A loop arginine stood out at one end of an otherwise mostly helical, largely hydrophobic site on the target, a CLASP N-terminal domain-containing protein from Suillineae (possibly a single domain of it). The binder was a 71-residue minibinder. All structures and outcomes described here came from computation, not experiment.

Target: MVAGIRSLSRPINHAMNSERSRLSGSAIELVNALLAGLGSSFEPLVSLFMPTLLGLCGRTNKVFTSRAKACILAVIENTQLPSILPYLADSLTQKSAFLRLVAAEGVLACLNCFNPPDIEKDTRARLIEDVIKLTARDASADVRRAGKMIFEAYKALLPDRVERLVPKDSTHDIHC

Starting binder: MSDSSSRKRRFRRKLIKALLRLLERVQELKDEANGGDGNPEEKKAYKEMIKALKAFIYELTYDIYFDDKDD

Here is the predicted structure of the unmutated complex.
């Protein structure tokens, strides 16, 4: 099953990237069907499809961006795979405000869906902490708001790490 | 046991349905390109997609058909 889907990854990604809405939509429907049936067995396919889905969120046409967003959230909710987090975090430096918002909302969905041990691993916890810092200074008010929600969810999951992160008051920023 | 087998069969049917939907869309676009001034590279891409999709659908359908015969 998964090996057969891997051999189709190029055609499926080509279809998703098509400017023809019905073709792209049908390819995304196929990915949604895989998510519903495979769950966490989708993991070998994450690297094949996540870049394309995130790229679609950078388009201007809402038909493409809304379907891609829904599919990304479905990846998170149906698979609960921590390997999704690096793809979301990498999207927070992209030019599209909508893509950055999808990435931030995706990280929040990960915190709401994943088991705490999957988040507690130091590399993943540091990644989420970097996401919190980056979203806090985003130009988009919506992304900043999502970042606050990420911080509150993270604090609820890992209070000990948050306690170590709370800095003392700083006088460093007196001059600008 | 029966719940696991039922879920696998339901998944395979949903997957085949989604593949057939995608195949139908690609065939429509291929036919549209053949009936007009279609881009030759676009026509080639549709042909290759149809070939790959049909091969995979055939394998899935073959497995389901012969699995049902093993009672």
């Amino acid at each position: 099953m998964v090996a057969g889907i891997r051999s189709l990854s190029r055609p499926i990604n080509h279809a998703m990237n098509s400017e023809r809405s019905r073709l792209s939509g049908s390819a995304i429907e196929l990915v949604n069907a895989l998510l519903a049936g495979l769950g966490s067995s989708f993991e070998p396919l994450v690297s094949l499809f996540m870049p394309t889905l995130l790229g679609l969120c950078g388009r201007t046409n809402k038909v493409f961006t809304s379907r891609a967003k829904a599919c990304i959230l479905a990846v998170i909710e149906n698979t609960q795979l921590p390997s999704i987090l690096p793809y979301l975090a990498d999207s927070l430096t992209q030019k599209s405000a909508f893509l950055r918002l999808v990435a931030a909302e995706g990280v929040l969905a990960c915190l709401n869906c994943f088991n705490p041990p999957d988040i507690e691993k130091d590399t993943r916890a540091r990644l989420i902490e970097d996401v919190i810092k980056l979203t806090a200074r985003d130009a988009s008010a919506d992304v900043r708001r999502a970042g606050k929600m990420i911080f509150e969810a993270y604090k609820a999951l890992l209070p000990d790490r948050v306690e170590r992160l709370v800095p003392k008051d700083s006088t460093h920023d007196i001059h600008c | 046991m029966s719940d696991s087998s039922s879920r696998k069969r339901r998944f395979r049917r949903k997957l085949i349905k989604a593949l057939l939907r995608l195949l139908e869309r690609v065939q429509e676009l291929k036919d549209e390109a053949n009936g007009g001034d279609g881009n030759p590279e676009e026509k080639k891409a549709y042909k290759e997609m149809i070939k790959a999709l049909k091969a995979f659908i055939y394998e899935l359908t073959y497995d389901i058909y012969f699995d049902d015969k093993d009672d």

The binder's first helix lay along target Leu23 to Leu38, and its second covered target Gly4 to Ala15. Both reached the loop arginine, Arg20. Every swap was made in the binder and judged against the working design, the best so far, which was initially the starting sequence.

## Trial 1

Phe11→Thr/Leu22→Tyr/Leu29→Val was predicted to bind much more loosely than the working design. Binder Phe11 had covered target Met1, Leu34, Gly37 and Leu38, Leu22 had met target Ser26 and Ala27, and Leu29 had touched target Arg20 and Leu23. No reliable pose emerged, so the three changes in packing could not be assessed individually.

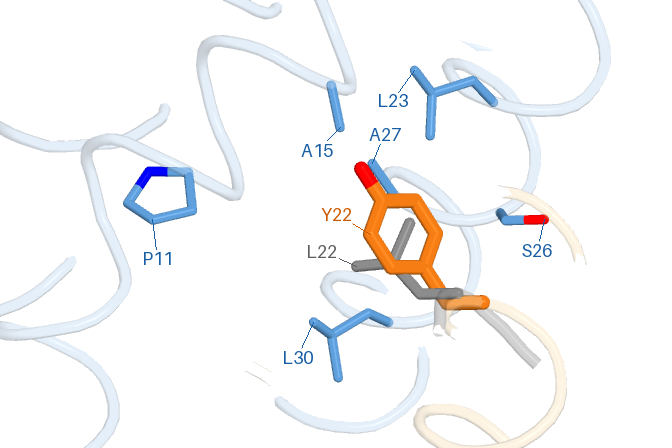
Leu22→Tyr overlaid on the earlier pose near target Ser26 and Ala27, with the old side chain gray, the new one orange and target residues blue. Each close-up shows one of several predicted models, with close polar atoms joined by dashes; the text follows the consensus of the predictions, so the two can differ.

## Trial 2

Phe11→Met/Leu29→Asn was a large setback for predicted binding, and the complex could not be modelled with confidence. Methionine is hydrophobic but lacks the flat ring that had rested against target Gly37, while asparagine brought a polar amide to the position facing target Leu23. Either could have contributed.

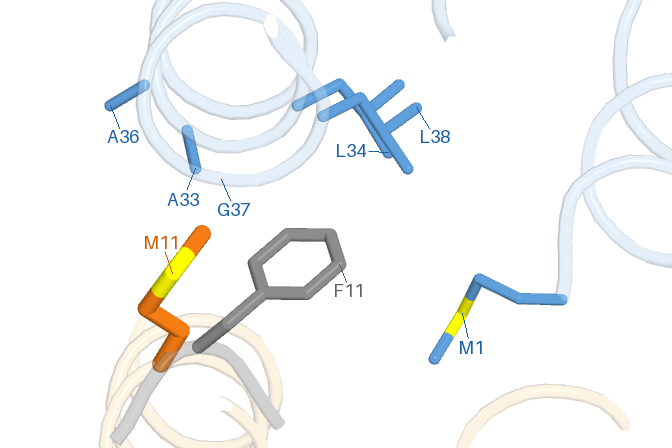
Phe11→Met overlaid on the earlier pose near target Met1, Leu34, Gly37 and Leu38.

## Trial 3

For Phe11→Thr/Arg12→Ala/Ala18→Tyr, predicted affinity declined steeply. Binder Arg12 had only grazed target Met1, whereas Ala18 had sat against target Leu30. The new placement was uncertain, but threonine probably left the hydrophobic patch under Phe11 poorly covered.

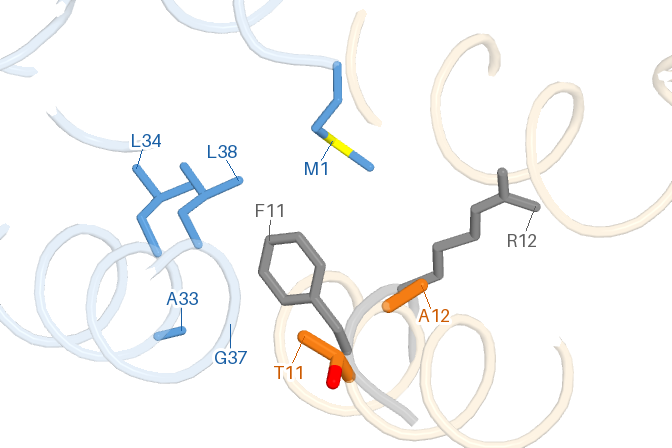
Phe11→Thr/Arg12→Ala overlaid on the earlier pose near target Met1, Leu34 and Leu38.

## Trial 4

Modelled binding after Arg21→Tyr/Leu22→Phe deteriorated, leaving no dependable pose. Tyrosine could not reproduce the salt bridge from binder Arg21 to target Glu29, and a rigid ring may have fitted less well than leucine against target Ser26 and Ala27.

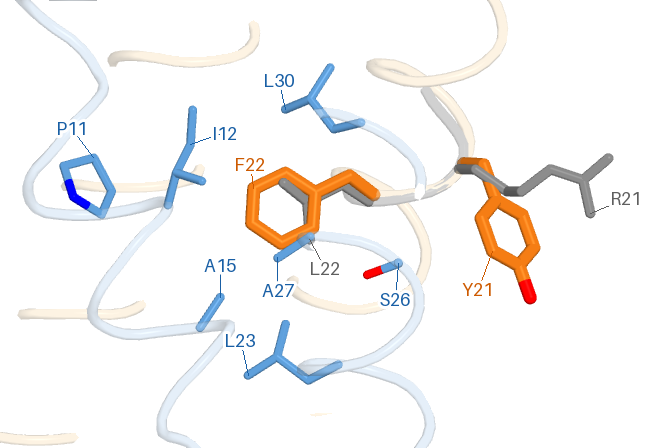
Arg21→Tyr/Leu22→Phe with target Leu23, Ser26, Ala27 and Leu30.

## Trial 5

Arg12→Lys/Glu32→Asp/Ala52→Ile was predicted to destabilize the complex. Binder Glu32 had paired with target Arg20, and aspartate offered the same charge with less reach. Isoleucine added branched bulk where Ala52 had just brushed target Leu8 and Pro11. Without a trustworthy pose, neither explanation could be checked.

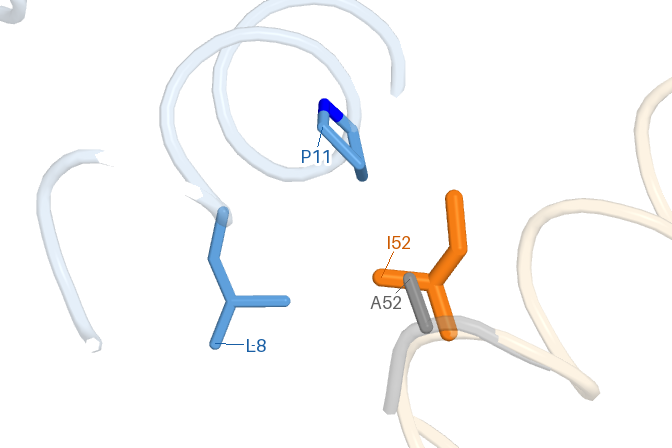
Ala52→Ile beside target Leu8 and Pro11.

## Trial 6

Leu22→Ser/Ala52→Trp was expected to make a much looser binder, with no well-defined placement. Serine removed most of the side chain that had met target Ser26 and Ala27, and tryptophan may have been too broad for the space beside target Leu8 and Pro11.

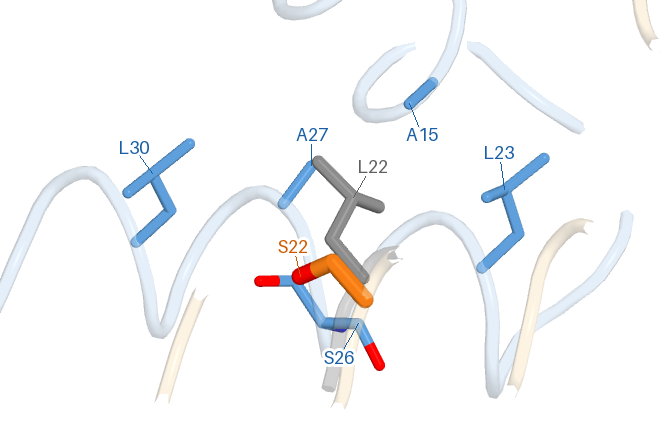
Leu22→Ser overlaid on the earlier pose near target Ser26, Ala27 and Leu30.

## Trial 7

Tyr46→Glu/Met49→Ile/Phe56→Trp set predicted binding back severely. These swaps altered three contacts of the second helix: a hydrogen bond from Tyr46 to target Arg20, Met49 against target Pro11 and Ala15, and Phe56 over target Gly4, Ile5 and Leu8. The uncertain model did not reveal which mattered most.

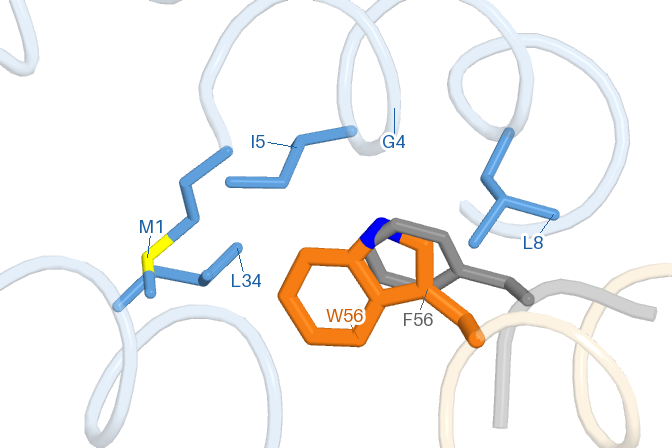
Phe56→Trp with target Gly4, Ile5 and Leu8.

## Trial 8

With Arg25→Lys/Tyr46→Glu, computed affinity fell sharply and no convincing pose remained. Binder Arg25 had made only marginal contact with target Arg22 and Ser26, and lysine kept its charge. Suspicion therefore fell on position 46, where glutamate, although complementary in charge to target Arg20, may have been a poor substitute for the long aromatic side chain.

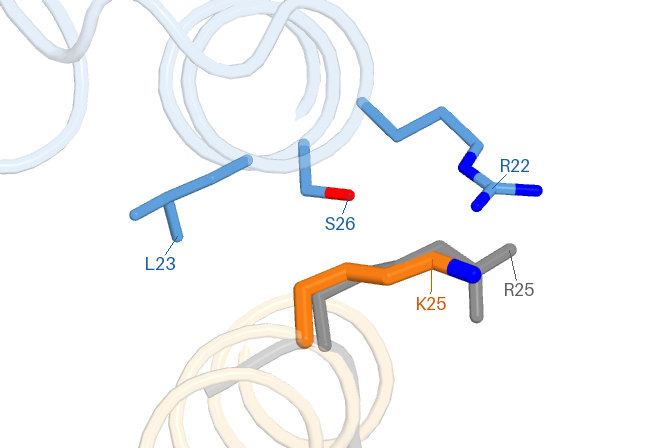
Arg25→Lys beside target Arg22, Leu23 and Ser26.

## Trial 9

Predicted binding weakened after Arg12→Lys/Leu19→Ser/Asn34→Ile. Binder Ser19 scarcely reached target Leu30, against which leucine had packed, and position 34 made no steady contact before or after. Lys12 settled on target Met1 as Phe11 lost it, and binder Arg25 gained contact with target Arg22. These gains apparently did not offset the lost hydrophobic packing.

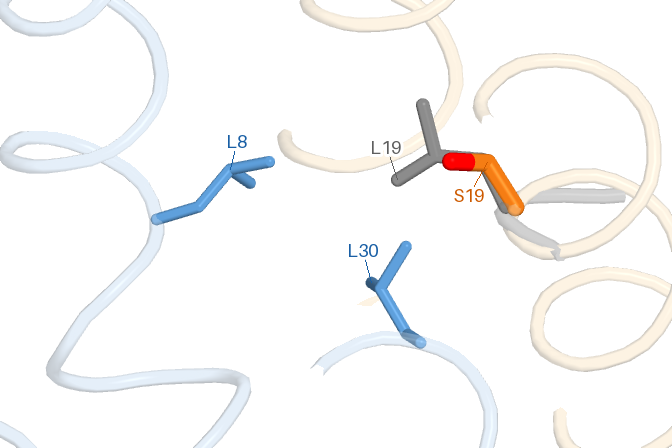
Leu19→Ser with target Leu8 and Leu30.

## Trial 10

Leu19→Ser/Thr61→Asn greatly destabilized the modelled complex, which had no reliable pose. Binder Thr61 had lacked any steady target contact, so the loss of leucine against target Leu30 was again a plausible cause. The contacts did not explain why the decline exceeded that in trial 9.

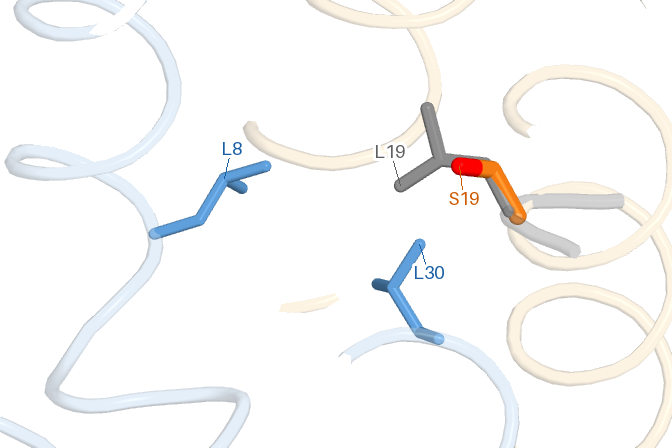
Leu19→Ser near target Leu8 and Leu30.

## Trial 11

The Phe11→Gly/Leu15→Val variant was expected to bind far more loosely and could not be placed confidently. Both original side chains had covered target Met1 and Leu34. Shrinking them together presumably exposed that patch, and glycine may also have weakened the helix.

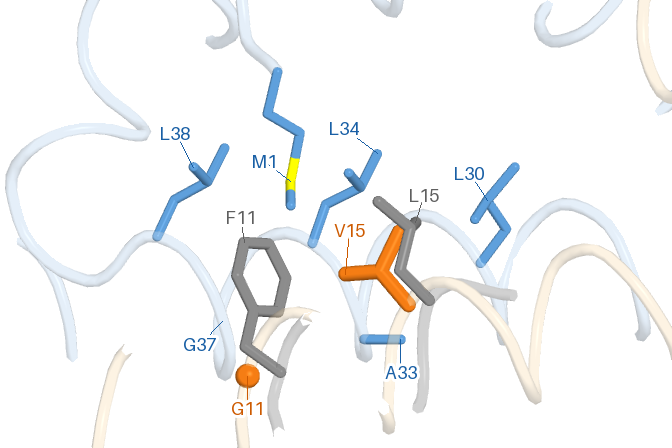
Phe11→Gly/Leu15→Val with target Met1, Leu34, Gly37 and Leu38.

## Trial 12

Ala18→Met/Glu32→Lys/Phe56→Val dealt predicted binding a major blow. Lysine put a positive charge where binder Glu32 had paired with target Arg20, valine offered less cover for target Gly4, Ile5 and Leu8, and methionine enlarged the residue facing target Leu30. The pose was too uncertain to separate these effects.

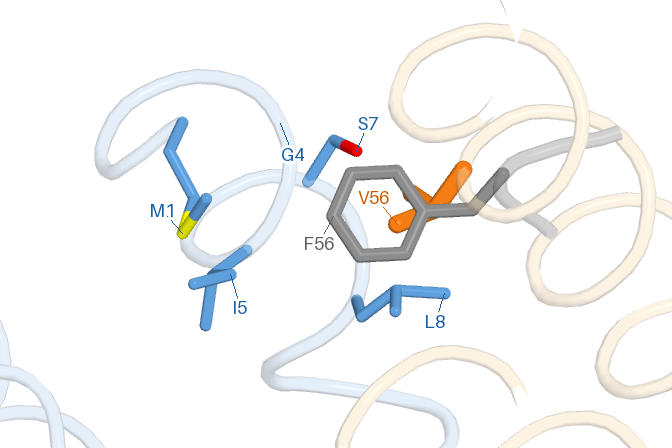
Phe56→Val with target Gly4, Ile5 and Leu8.

## Trial 13

For Phe11→Trp/Arg12→His, predicted affinity dropped markedly, without a credible pose. Because binder Arg12 had hardly touched target Met1, the larger ring at position 11 was the likelier cause. Smaller and larger replacements had both fared poorly, always alongside other swaps, suggesting that the patch around target Leu34 and Gly37 suited phenylalanine's shape.

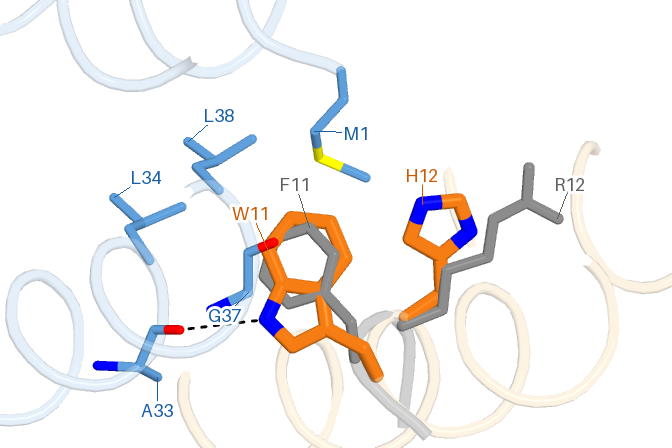
Phe11→Trp/Arg12→His with target Met1, Leu34, Gly37 and Leu38.

## Trial 14

Modelled binding after Ala45→Thr/Ala52→Arg improved greatly, and this variant became the working design. Binder Thr45 kept alanine's contact with target His14, while Arg52 packed against target Pro11, which alanine had only brushed. Arginine's slender, flexible chain may have fitted where isoleucine and tryptophan could not, although none of these swaps was tested alone.

Elsewhere, binder Arg25 gained packing with target Arg22 and Leu23. Binder Glu42 lost its salt bridge to target Arg20, and binder Met49 lost contact with target Ala15.

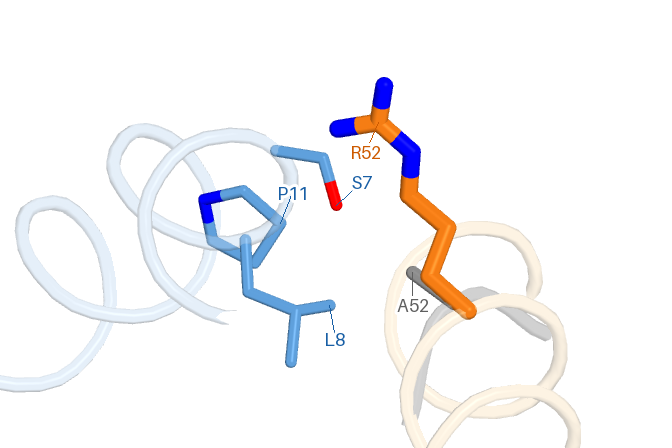
Ala52→Arg with target Ser7, Leu8 and Pro11.

## Trial 15

Ala18→Glu/Arg52→Phe/Leu60→Phe was predicted to destabilize the complex strongly relative to the new working design, and no dependable pose was found. Glutamate at position 18, beside target Leu30, may have been repelled by target Glu29. Rigid rings also replaced binder Arg52 on target Pro11 and binder Leu60 on target Met1.

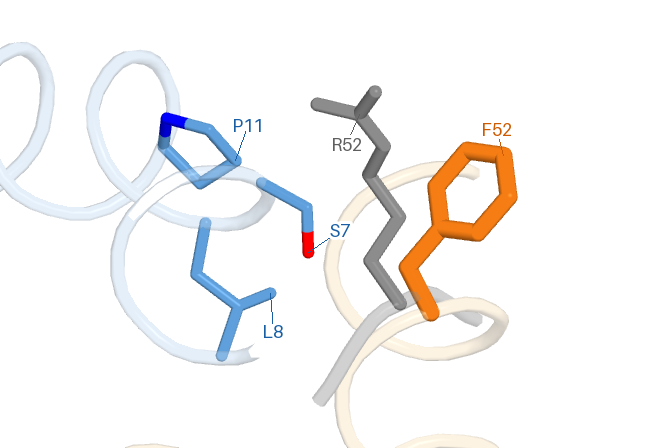
Arg52→Phe overlaid on the earlier pose near target Ser7, Leu8 and Pro11.

## Trial 16

Ala18→Lys/Arg25→Glu/Leu29→Ala was predicted to bind more tightly than the working design and replaced it. Binder Lys18 retained contact with target Leu30 and formed a salt bridge to target Glu29, while binder Arg21 lost its own. Glu25 kept the packing against target Arg22 and Leu23 and added a salt bridge to Arg22, replacing like charges with opposite ones.

Binder Ala29 still touched target Arg20 but no longer Leu23, and binder Lys14 gained contact with target Ala33. Better charge pairing probably drove the predicted gain, though no swap was isolated.

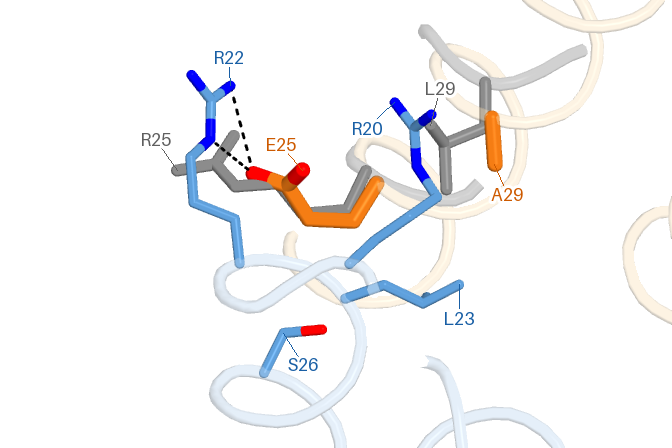
Arg25→Glu/Leu29→Ala with target Arg20, Arg22, Leu23 and Ser26.

## Resulting design

The best design combined Ala18→Lys/Arg25→Glu/Leu29→Ala with Ala45→Thr/Ala52→Arg. It had a confidently modelled interface and was predicted to bind far better than the start.

Final binder: MSDSSSRKRRFRRKLIKKLLRLLEEVQEAKDEANGGDGNPEEKKTYKEMIKRLKAFIYELTYDIYFDDKDD

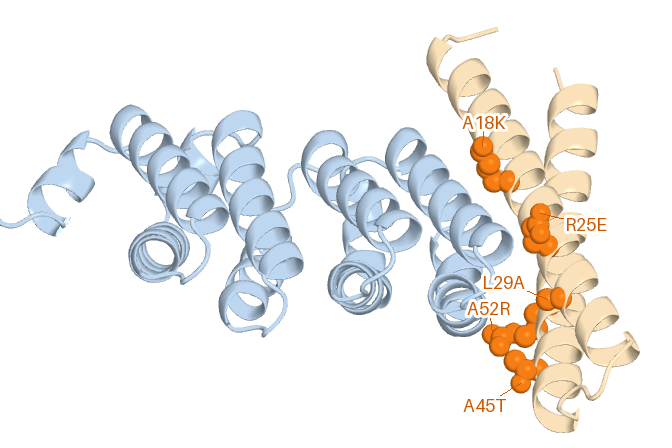
The final complex, with the target pale blue, the binder pale orange and side chains that differ from the start as orange spheres.

## What the predictions favored

The predictions favored a conserved hydrophobic face: binder Phe11 and Leu15 over target Met1 and Leu34, Leu19 on Leu30, and Leu22 on Ser26 and Ala27. On the second helix, binder Met49 covered target Pro11 and His14, Phe56 covered Gly4, Ile5 and Leu8, and Leu60 met Met1.

Around that face they favored complementary charges, with binder Lys18 opposite target Glu29, binder Glu25 and Glu28 opposite target Arg22, and binder Glu32 opposite target Arg20. Binder Arg52 rested on target Pro11 and, in the final model, hydrogen-bonded to the backbone of target Ser7. Small side chains sufficed at binder positions 29 and 45, and binder Arg21 remained close to the like charge of target Arg22.

Since swaps always came in groups, the preferences at single positions remained inferences. The predictions argued against resizing binder Phe11, Leu22 or Phe56, placing serine at 19 or glutamate at 46, adding bulky hydrophobic residues at 52, and setting like charges against target Arg20 or Glu29.